# Replacements in an antibody Fv against a Smoothievirus minor tail protein

Target, the minor tail protein from Smoothievirus: MAHEEPTPEQLRAVYQAVQVWLDNLETVLQTFIAMGLLSQVETIANLHGSLENAIDNAMAGAGE

Starting Fv, numbered sequentially along each chain: VH: EVQLVQSGAEVKKPGASVKVSCKASGYIFRLYVMHWVRQAPGQGLEWIGYINPKNGDTTYRRKFQGRVTMTADTSTSTVYMELSSLRSEDTAVYYCARARGRNPYSGRFGYWGQGTLVTVSS VL: DVQVTQSPSSLSASVGDRVTITCRSSQSLLGRYGIYALSWYLHKPGKAPQLLIYEADERASGVPDRFSGSGSGTDFTLTISSLQPEDFATYYCQQGLNGTFTFGQGTKVEIK

The two are predicted to dock like this:
């Protein structure tokens, strides 16, 4: 498990899941901005950035 | 509501430089790369490059390498594109466009500025 | 750069017609995640371009379901199932395979 290369299907599934999460986070961000909830906006923005960093790091893997 | 508001029209002479601005609002500026695309009269769309406003990283189309510089000012949520050594064929409407995120998945440019006409004439 | 070529360059059609525009790339647009890096845009004079389709067949938010995308590999199609008056415009495909982008030359859809 820990040392198997991901299949093309697994990579696509991760990509698609990330797209859904980012779409949802963007909807939340736009809603909180419209409501003037500035501290909540910062919390969600930091989560968005951390998620994108974590996925990018995992996808870059040992080759980087 | 996501908005991208660009600076006004410019008239330049050959050999000069132009700097077009794109002010973003309605979203968290640092989370999304900004692209620049132009359209010369009677021509199609042409991609110029993009900037990641979080860290300033840029990617330029090879045709524009050495003549284009993109910058971002996070304090004003504004992206700039400067094109130097202008020629008449640089006459075009220049658009900023926001990507889906920091990674340019699939070229999903969902939000566009209103465009800035740059005219280069002697 | 990966090149994309559209066909036809222009067409005339009536309201209610089915319209098909093709985009052919110089190489497969299958990206690193198993998705096609191909988008379609609508552009009217004096307005900013509008995203219609991304990832070959995903309709962008707010785009009517008369617009659909299909294709794989090097050959892609935009279909408008029943042309409406607001659909008279120029259409562009866009490839983004290697994180750099190229637009097709455009297809102008004119009223007959």
């Amino acid at each position: 498990m820990a040392h198997e290369e991901p299949t093309p299907e697994q990579l696509r599934a991760v990509y698609q899941a990330v797209q859904v999460w980012l779409d949802n986070l963007e909807t939340v961000l736009q809603t909180f901005i419209a409501m003037g909830l500035l501290s909540q906006v910062e919390t969600i923005a930091n989560l968005h950035g951390s998620l994108e960093n974590a996925i990018d790091n995992a996808m870059a893997g040992a080759g980087e | 509501e996501v908005q991208l508001v660009q600076s006004g029209a410019e008239v330049k002479k050959p050999g000069a430089s132009v700097k077009v601005s794109c002010k973003a609002s309605g979203y968290i500026f640092r989370l999304y790369v900004m692209h620049w695309v132009r359209q010369a009269p009677g021509q199609g769309l042409e991609w110029i490059g993009y900037i990641n406003p979080k860290n300033g990283d840029t990617t330029y189309r090879r045709k524009f390498q050495g003549r284009v510089t993109m910058t971002a000012d996070t304090s004003t949520s504004t992206v700039y594109m400067e094109l130097s050594s202008l020629r008449s064929e640089d006459t075009a409407v220049y658009y900023c466009a926001r990507a889906r995120g920091r990674n340019p998945y699939s070229g999903r440019f969902g939000y566009w500025g209103q465009g800035t006409l740059v005219t280069v004439s002697s | 750069d990966v090149q994309v070529t559209q066909s036809p360059s222009s067409l005339s059609a009536s309201v209610g017609d089915r319209v098909t525009i093709t985009c052919r790339s110089s190489q497969s647009l299958l990206g690193r995640y198993g998705i096609y890096a191909l988008s379609w845009y609508l552009h009217k004079p004096g307005k900013a371009p509008q995203l219609l389709i991304y990832e070959a067949d995903e309709r962008a938010s707010g785009v009517p379901d008369r617009f659909s995308g299909s294709g794989s590999g090097t050959d892609f199609t935009l279909t408008i199932s029943s042309l409406q008056p607001e659909d008279f415009a120029t259409y562009y495909c866009q490839q983004g395979l290697n994180g750099t982008f190229t637009f097709g030359q455009g297809t102008k859809v004119e009223i007959k």

None of these binders was made or assayed; all structures and binding effects are predictions.

## VH G101->R / VH G110->A / VL N98->D

VH G101, in CDR-H3, only grazed target E52, while VH G110 and VL N98 made no lasting contact. Replacing all three was predicted to be neutral, so the starting Fv remained the working design.

VH R101 hydrogen-bonded to target Q19, lay against L22 and formed a salt bridge with D23. However, the pose shifted, breaking the bridge from VH R98 to target E26 and CDR-H1 packing against target A45 and H48. Gains and losses probably cancelled.

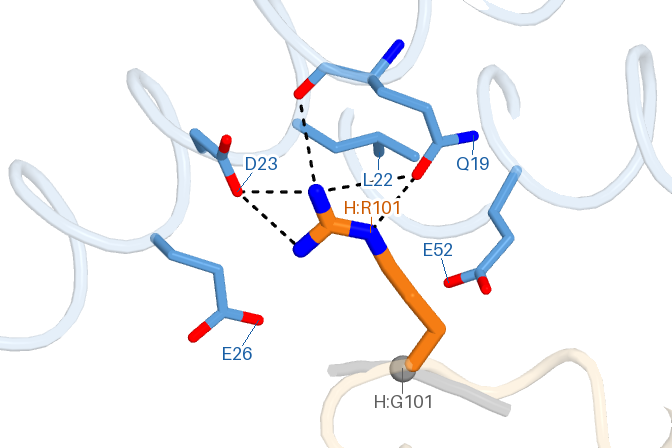
VH G101->R, with the old residue in gray, the new side chain in orange and target Q19, L22, D23, E26 and E52 in blue. Each close-up shows one of several predicted models, with close polar atoms joined by dashes; the text follows the consensus of the predictions, so the two can differ.

## VH Y32->T

The ring of VH Y32, in CDR-H1, rested against target E26. With threonine there, predicted binding was weaker. No reliable pose emerged, but a short, branched side chain plausibly could not cover the surface that the ring had reached.

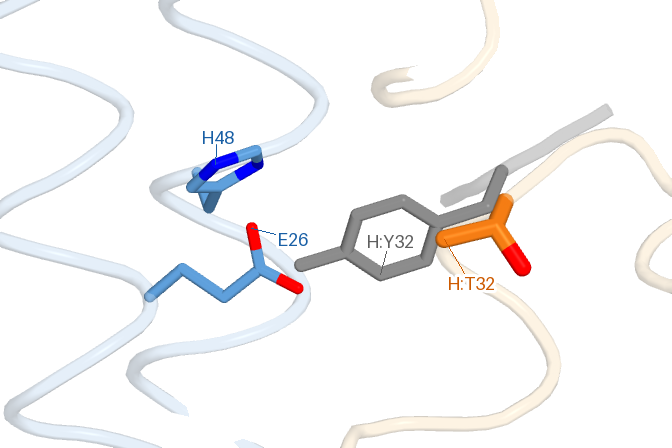
VH Y32->T beside target E26 and H48.

## VH R30->K

VH R30, in CDR-H1, formed a salt bridge with target E42 and a hydrogen bond to N46. The lysine variant underperformed in silico and could not be placed with confidence. Since the charge was preserved, arginine's reach and its flat guanidinium group, which can engage neighbouring acceptors together, may have mattered.

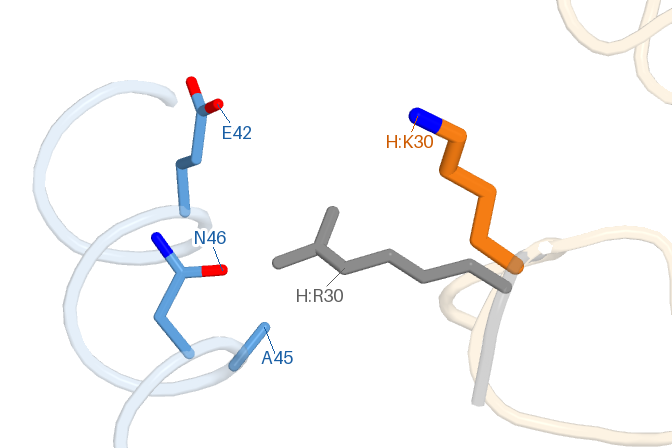
VH R30->K with target E42, A45 and N46.

## VH Y32->M / VH R102->Y / VL E55->D

VH Y32 leaned on target E26. VH R102, in CDR-H3, held target E52 through charge, packing and a backbone hydrogen bond, and also bonded to N53 and the G49 backbone. VL E55, in CDR-L2, touched and hydrogen-bonded to target Y15.

The predicted effect was negative. The pose was uncertain, and with separate patches altered together, no single replacement could be blamed.

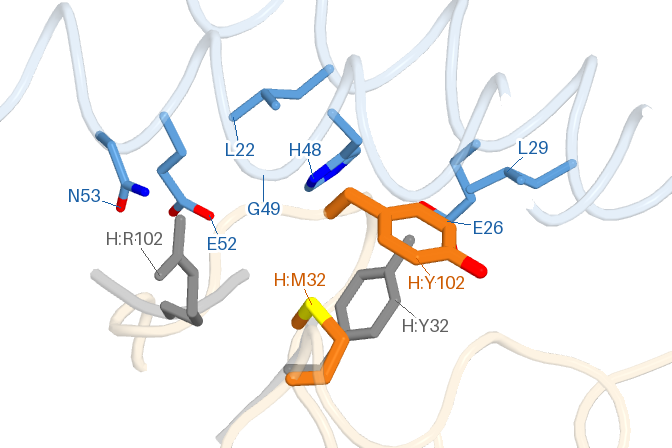
VH R102->Y and VH Y32->M, overlaid on the working design's pose, near target E26, G49, E52 and N53.

## VH R102->Q / VH Y105->S / VL I35->V

VH R102 engaged target G49, E52 and N53, VH Y105 lay against target Y15, and VL I35, in CDR-L1, touched target R12 and Y15. Predicted binding was about the same, and the working design was kept.

VH Q102 retained only the packing and backbone hydrogen bond with target E52. VH S105 lost contact, whereas VL V35 kept the isoleucine's partners. The salt bridge and the aromatic ring therefore seemed dispensable, at least in this combination.

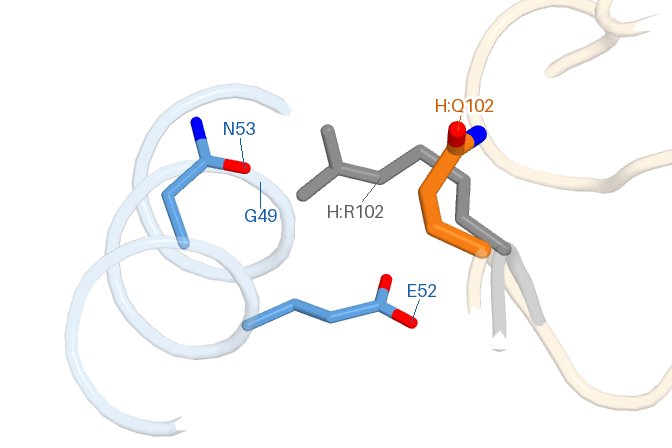
VH R102->Q with target G49, E52 and N53.

## VH R100->M / VH R102->Q / VH Y105->S

VH R100, in CDR-H3, hydrogen-bonded to target Q19 and paired with D23. VH R102 bound around target E52, and VH Y105 met target Y15. This combination was predicted to be deleterious, and it gave no dependable pose.

It differed from the preceding variant in carrying VH M100 and lacking VL V35. A hydrophobic methionine beside acidic target D23 was a plausible liability, although the comparison did not isolate it.

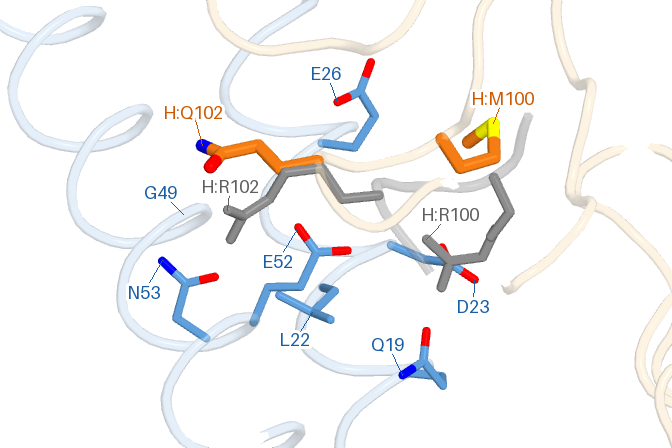
VH R102->Q and VH R100->M among target Q19, D23, E26, E52 and N53.

## VH Y27->F / VH R98->Q / VH S106->N

VH R98, at the base of CDR-H3, formed a salt bridge with target E26. VH Y27 and VH S106 merely brushed target I33 and Y15, respectively. The variant had weaker predicted binding and no well-defined placement. Loss of the charge facing target E26 was the simplest explanation, though the other replacements could have contributed.

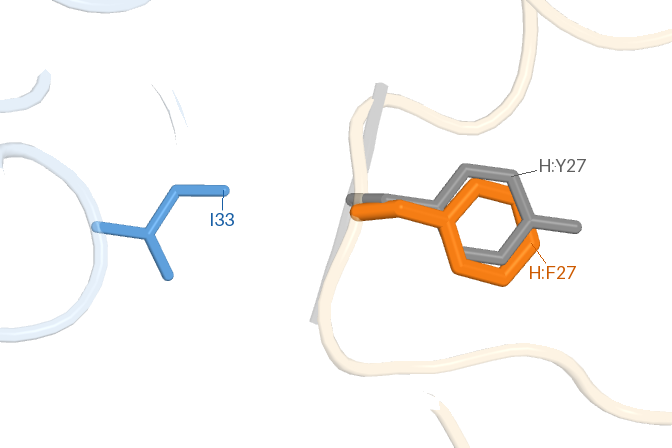
VH Y27->F next to target I33.

## VH I28->A / VH N103->Q / VL G34->Y

VH I28, in CDR-H1, sat on a hydrophobic patch of target L29, V41 and A45. VH N103 hydrogen-bonded to target E52 and D56, and the backbone of VL G34, in CDR-L1, to target R12. The predicted effect was neutral, and nothing was carried forward.

VH A28 only skimmed its patch, and VH Q103 kept just the bond to target D56. VL Y34 gave up the backbone bond but spread over target P8, L11 and R12. That added packing may have offset the losses.

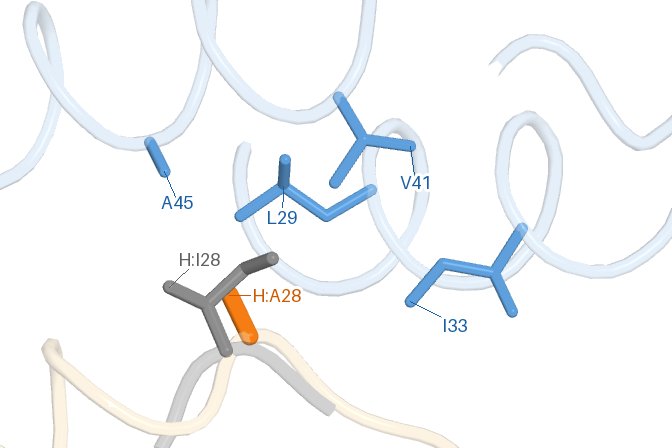
VH I28->A with target L29, I33, V41 and A45.

## VH G107->S / VH G110->A / VL N98->D

Neither these CDR-H3 glycines nor VL N98, in CDR-L3, touched the target consistently. The variant matched the working design in silico and was not adopted. The new residues also stayed clear of the target, which probably explained the tolerance.

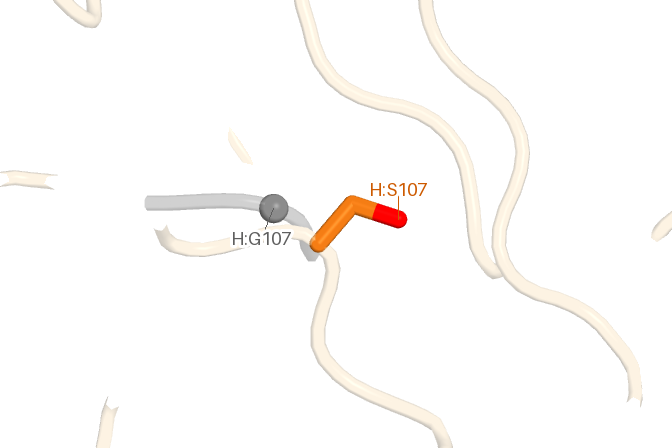
VH G107->S, with no target residue near enough to draw.

## VH L31->R / VH R98->N / VH Y105->W

VH L31, in CDR-H1, nestled against target A45 and H48, VH R98 paired with target E26, and VH Y105 contacted target Y15. Together the replacements weakened predicted binding.

Without a trustworthy pose, the cause remained open. This variant again removed the charge at VH 98, but an arginine in a packing position or the larger tryptophan ring could also have been costly.

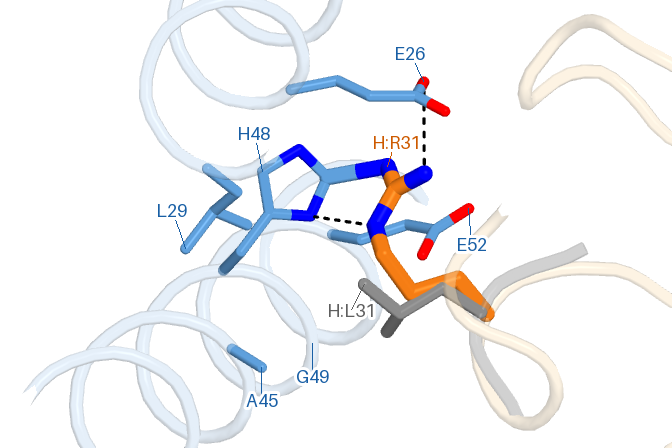
VH L31->R near target E26, L29, A45 and H48.

## VH R102->H

VH R102 made its salt bridge with target E52 and its hydrogen bonds to G49 and N53. The histidine variant outperformed the starting Fv in silico and became the working design.

VH H102 kept the backbone bond to target E52, settled against L22, E52 and I55, and hydrogen-bonded to D56. Nearby, VH R100 gained a salt bridge with target E26, and VH N103 gained packing and a hydrogen bond with target Y15. A compact polar ring apparently suited this partly hydrophobic surface better than a long, charged chain.

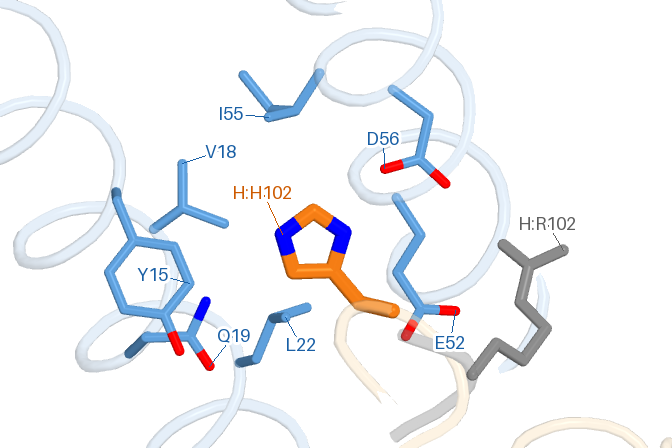
VH R102->H among target L22, E52, I55 and D56.

## VH H102->Q / VL G34->Y / VL I35->V

VH H102 contacted target L22, E52, I55 and D56. VL G34 now scarcely reached target R12, and VL I35 lay against target R12 and Y15. Predicted binding was stronger, and all three replacements entered the working design.

VL Y34 covered target P8, L11 and M59, VL V35 kept the same partners, and VH Q102 held only target E52. VH R100 traded its bond to target Q19 for one to the L22 backbone, while VH N103 left target Y15 and bonded to E52. The tyrosine's hydrophobic packing was a plausible source of the gain, but it was not isolated, and each new residue had already appeared in a neutral combination.

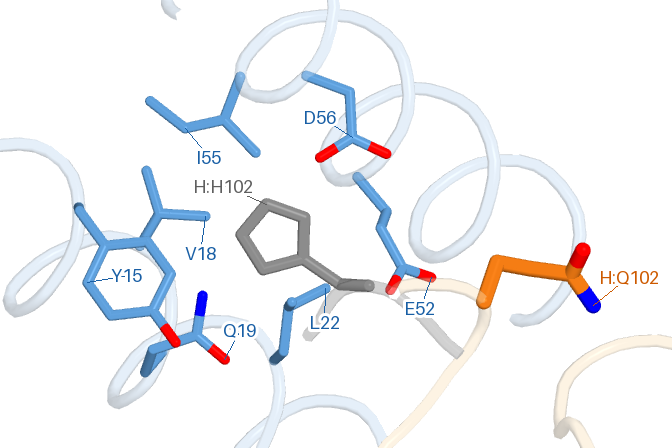
VH H102->Q with target L22, E52, I55 and D56.

## VH R100->Y

VH R100 now bridged target D23 and E26, lay along L22 and D23, and bonded to the L22 backbone. Tyrosine was predicted to be deleterious.

The ring touched target Q19, L22 and D23 and made hydrogen bonds to Q19 and D23, but the salt bridges were gone. A bulky, uncharged ring may have screened this acidic patch from water without adequate compensation.

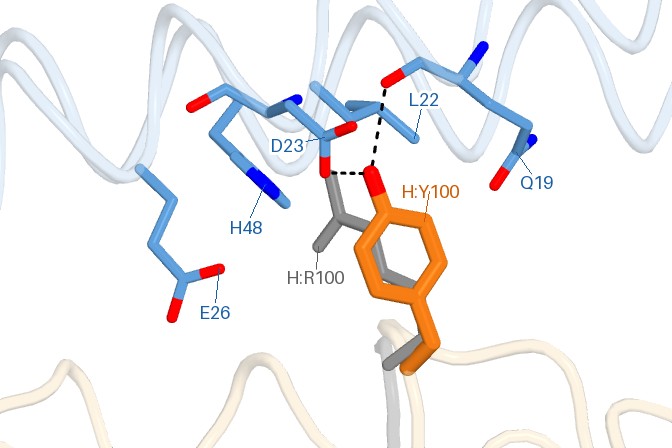
VH R100->Y beside target Q19, L22, D23 and E26.

## VH R100->S

The same arginine, engaged with target L22, D23 and E26, was replaced by serine. The change was predicted to be neutral, and the working design kept VH R100.

VH S100 made no persistent contact. VL Y34 gained packing against target R12, and VL E55 lost its packing against target Y15. The arginine's salt bridges thus appeared optional, perhaps because a small polar residue left the acids hydrated where tyrosine or methionine would not.

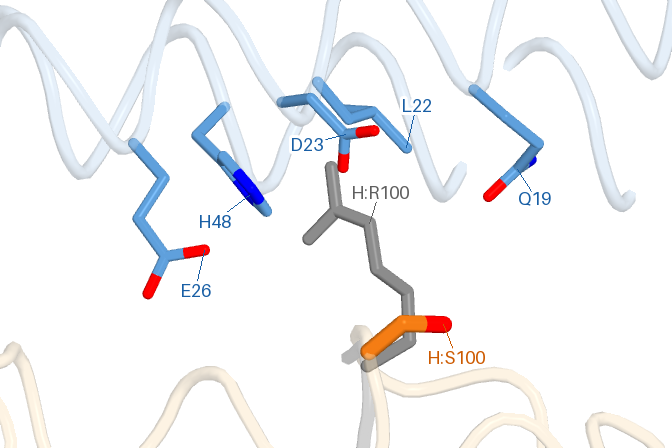
VH R100->S beside target L22, D23, E26 and H48.

## VH R100->S / VL Y33->L / VL V35->D

VH R100 paired with target D23 and E26. In CDR-L1, VL Y33 rested on target Y15 and M59 and hydrogen-bonded to D56, while VL V35 touched target R12 and Y15. The predicted effect was strongly negative, and no credible pose was found.

Because the serine alone had been tolerated, suspicion fell on the VL replacements. One removed an aromatic ring, and the other put a charge at a packing position, where it would be costly to bury even near target R12.

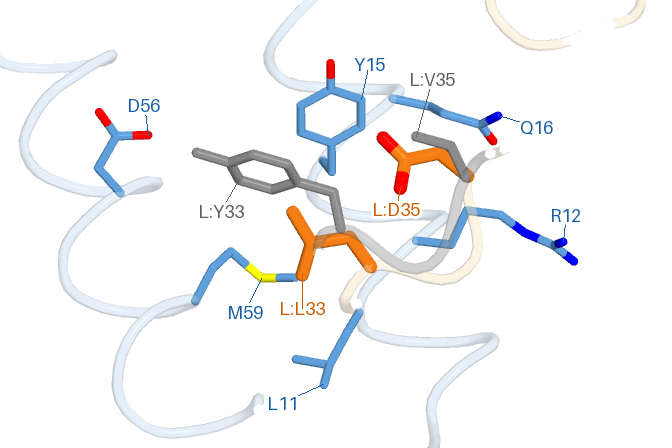
VL Y33->L and VL V35->D, overlaid on the working design's pose, with target R12, Y15, D56 and M59.

## VH I28->V

VH I28 lay across target L29, I33, V41 and A45. Shortening it to valine was predicted to be beneficial, and this variant became the working design.

VH V28 held only target A45, while at the far end of the interface VL Y34 gained packing against target R12. The local contacts did not explain the improvement, though a smaller branched residue may have let the Fv seat more comfortably.

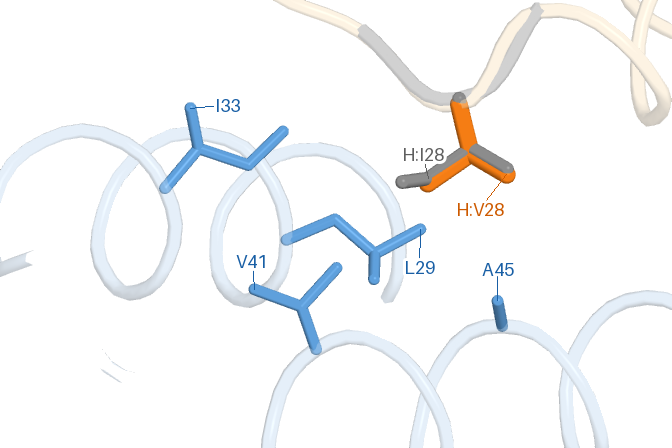
VH I28->V with target L29, I33, V41 and A45.

## VL Y33->L

VL Y33, which lay against target Y15 and M59, was now replaced alone. Predicted binding was far weaker.

VL L33 still touched both partners, and VL Y34 lost its packing against target R12, a small change for so large an effect. The flat tyrosine ring may have supplied a fit, or a support for CDR-L1, that leucine could not. This replacement could also have accounted for much of the loss in the earlier variant that contained it.

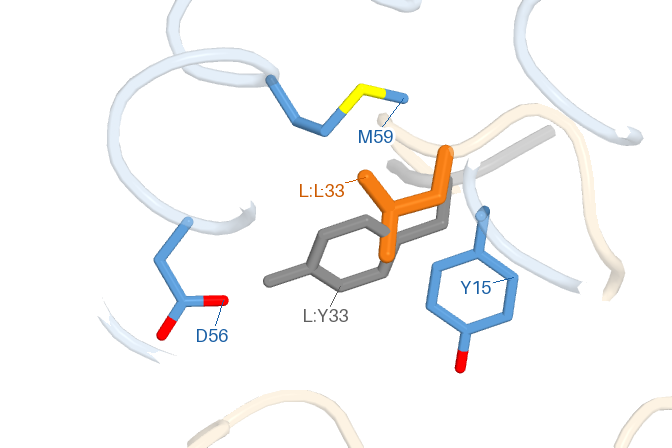
VL Y33->L next to target Y15, D56 and M59.

## VH Q102->R / VH N103->P / VL V35->I

The backbones of VH Q102 and VH N103 hydrogen-bonded to target E52, against which the glutamine also rested. VL V35 touched target R12, Y15 and Q16. The variant underperformed the working design in silico.

VH R102 formed a salt bridge with target D56, VH P103 fell out of contact, and the backbone bonds to target E52 vanished. VL I35 kept the valine's partners. VH R100 shifted its hydrogen bonding from target L22 to Q19, and target R12 gained a backbone bond with VL Y33 but lost packing with VL Y34. Proline, which lacks an amide hydrogen and restricts the backbone, was a likely but unproven cause.

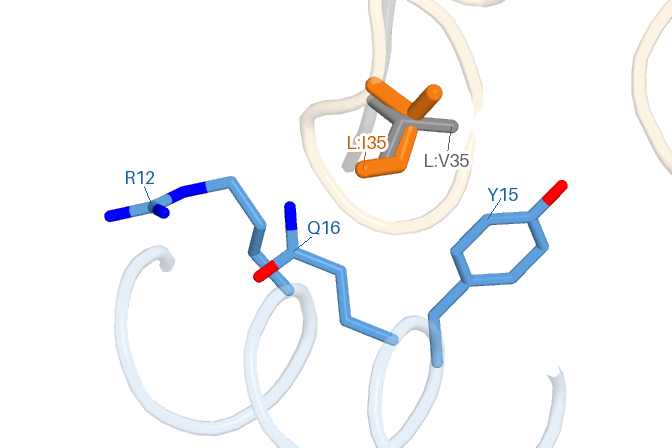
VL V35->I with target R12, Y15 and Q16.

## The final design

The best design carried VH I28->V / VH R102->Q / VL G34->Y / VL I35->V. Its predicted binding was far stronger than that of the starting Fv, and its interface was modelled with moderate confidence.

Final sequence: VH: EVQLVQSGAEVKKPGASVKVSCKASGYVFRLYVMHWVRQAPGQGLEWIGYINPKNGDTTYRRKFQGRVTMTADTSTSTVYMELSSLRSEDTAVYYCARARGQNPYSGRFGYWGQGTLVTVSS VL: DVQVTQSPSSLSASVGDRVTITCRSSQSLLGRYYVYALSWYLHKPGKAPQLLIYEADERASGVPDRFSGSGSGTDFTLTISSLQPEDFATYYCQQGLNGTFTFGQGTKVEIK

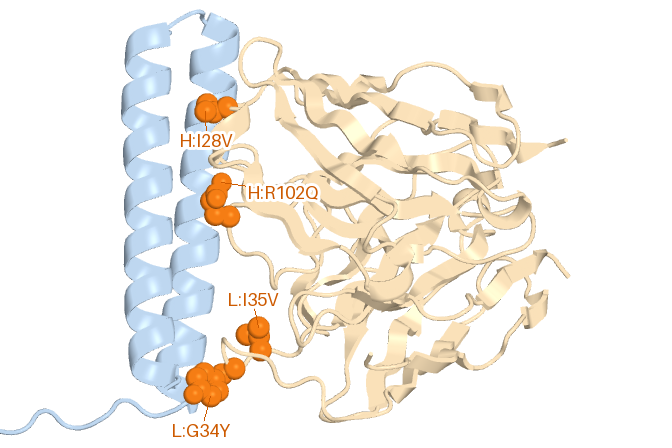
The whole final complex, with the target in pale blue, the binder in pale orange and side chains that differ from the start as orange spheres.

## What the predictions favored

In CDR-L1, the predictions favored aromatic and hydrophobic packing. The clearest preference was for VL Y33 against target Y15 and M59. VL Y34 over target P8, L11, R12 and M59, and VL V35 against target R12, Y15 and Q16, were supported only in combination. From CDR-L2, VL E55 added a hydrogen bond to target Y15.

In VH, the favored design met target E42 and N46 with VH R30, and target E26 with VH R98 and the ring of VH Y32. Modest hydrophobic residues, VH V28 and VH L31, suited the surface around target A45. VH R100 and VH R108 paired with target D23, although serine was tolerated at VH 100. Near target E52, the predictions favored histidine or, in combination, glutamine at VH 102, with the backbone of VH 102 and 103 free to hydrogen-bond.

The single replacements to avoid were leucine at VL 33 above all, then lysine at VH 30, threonine at VH 32 and tyrosine at VH 100. Combined variants also cast doubt on losing the charge at VH 98, on proline at VH 103 and on aspartate at VL 35. Overall, the predictions appeared to reward side chains of fitting size and shape more consistently than additional contacts.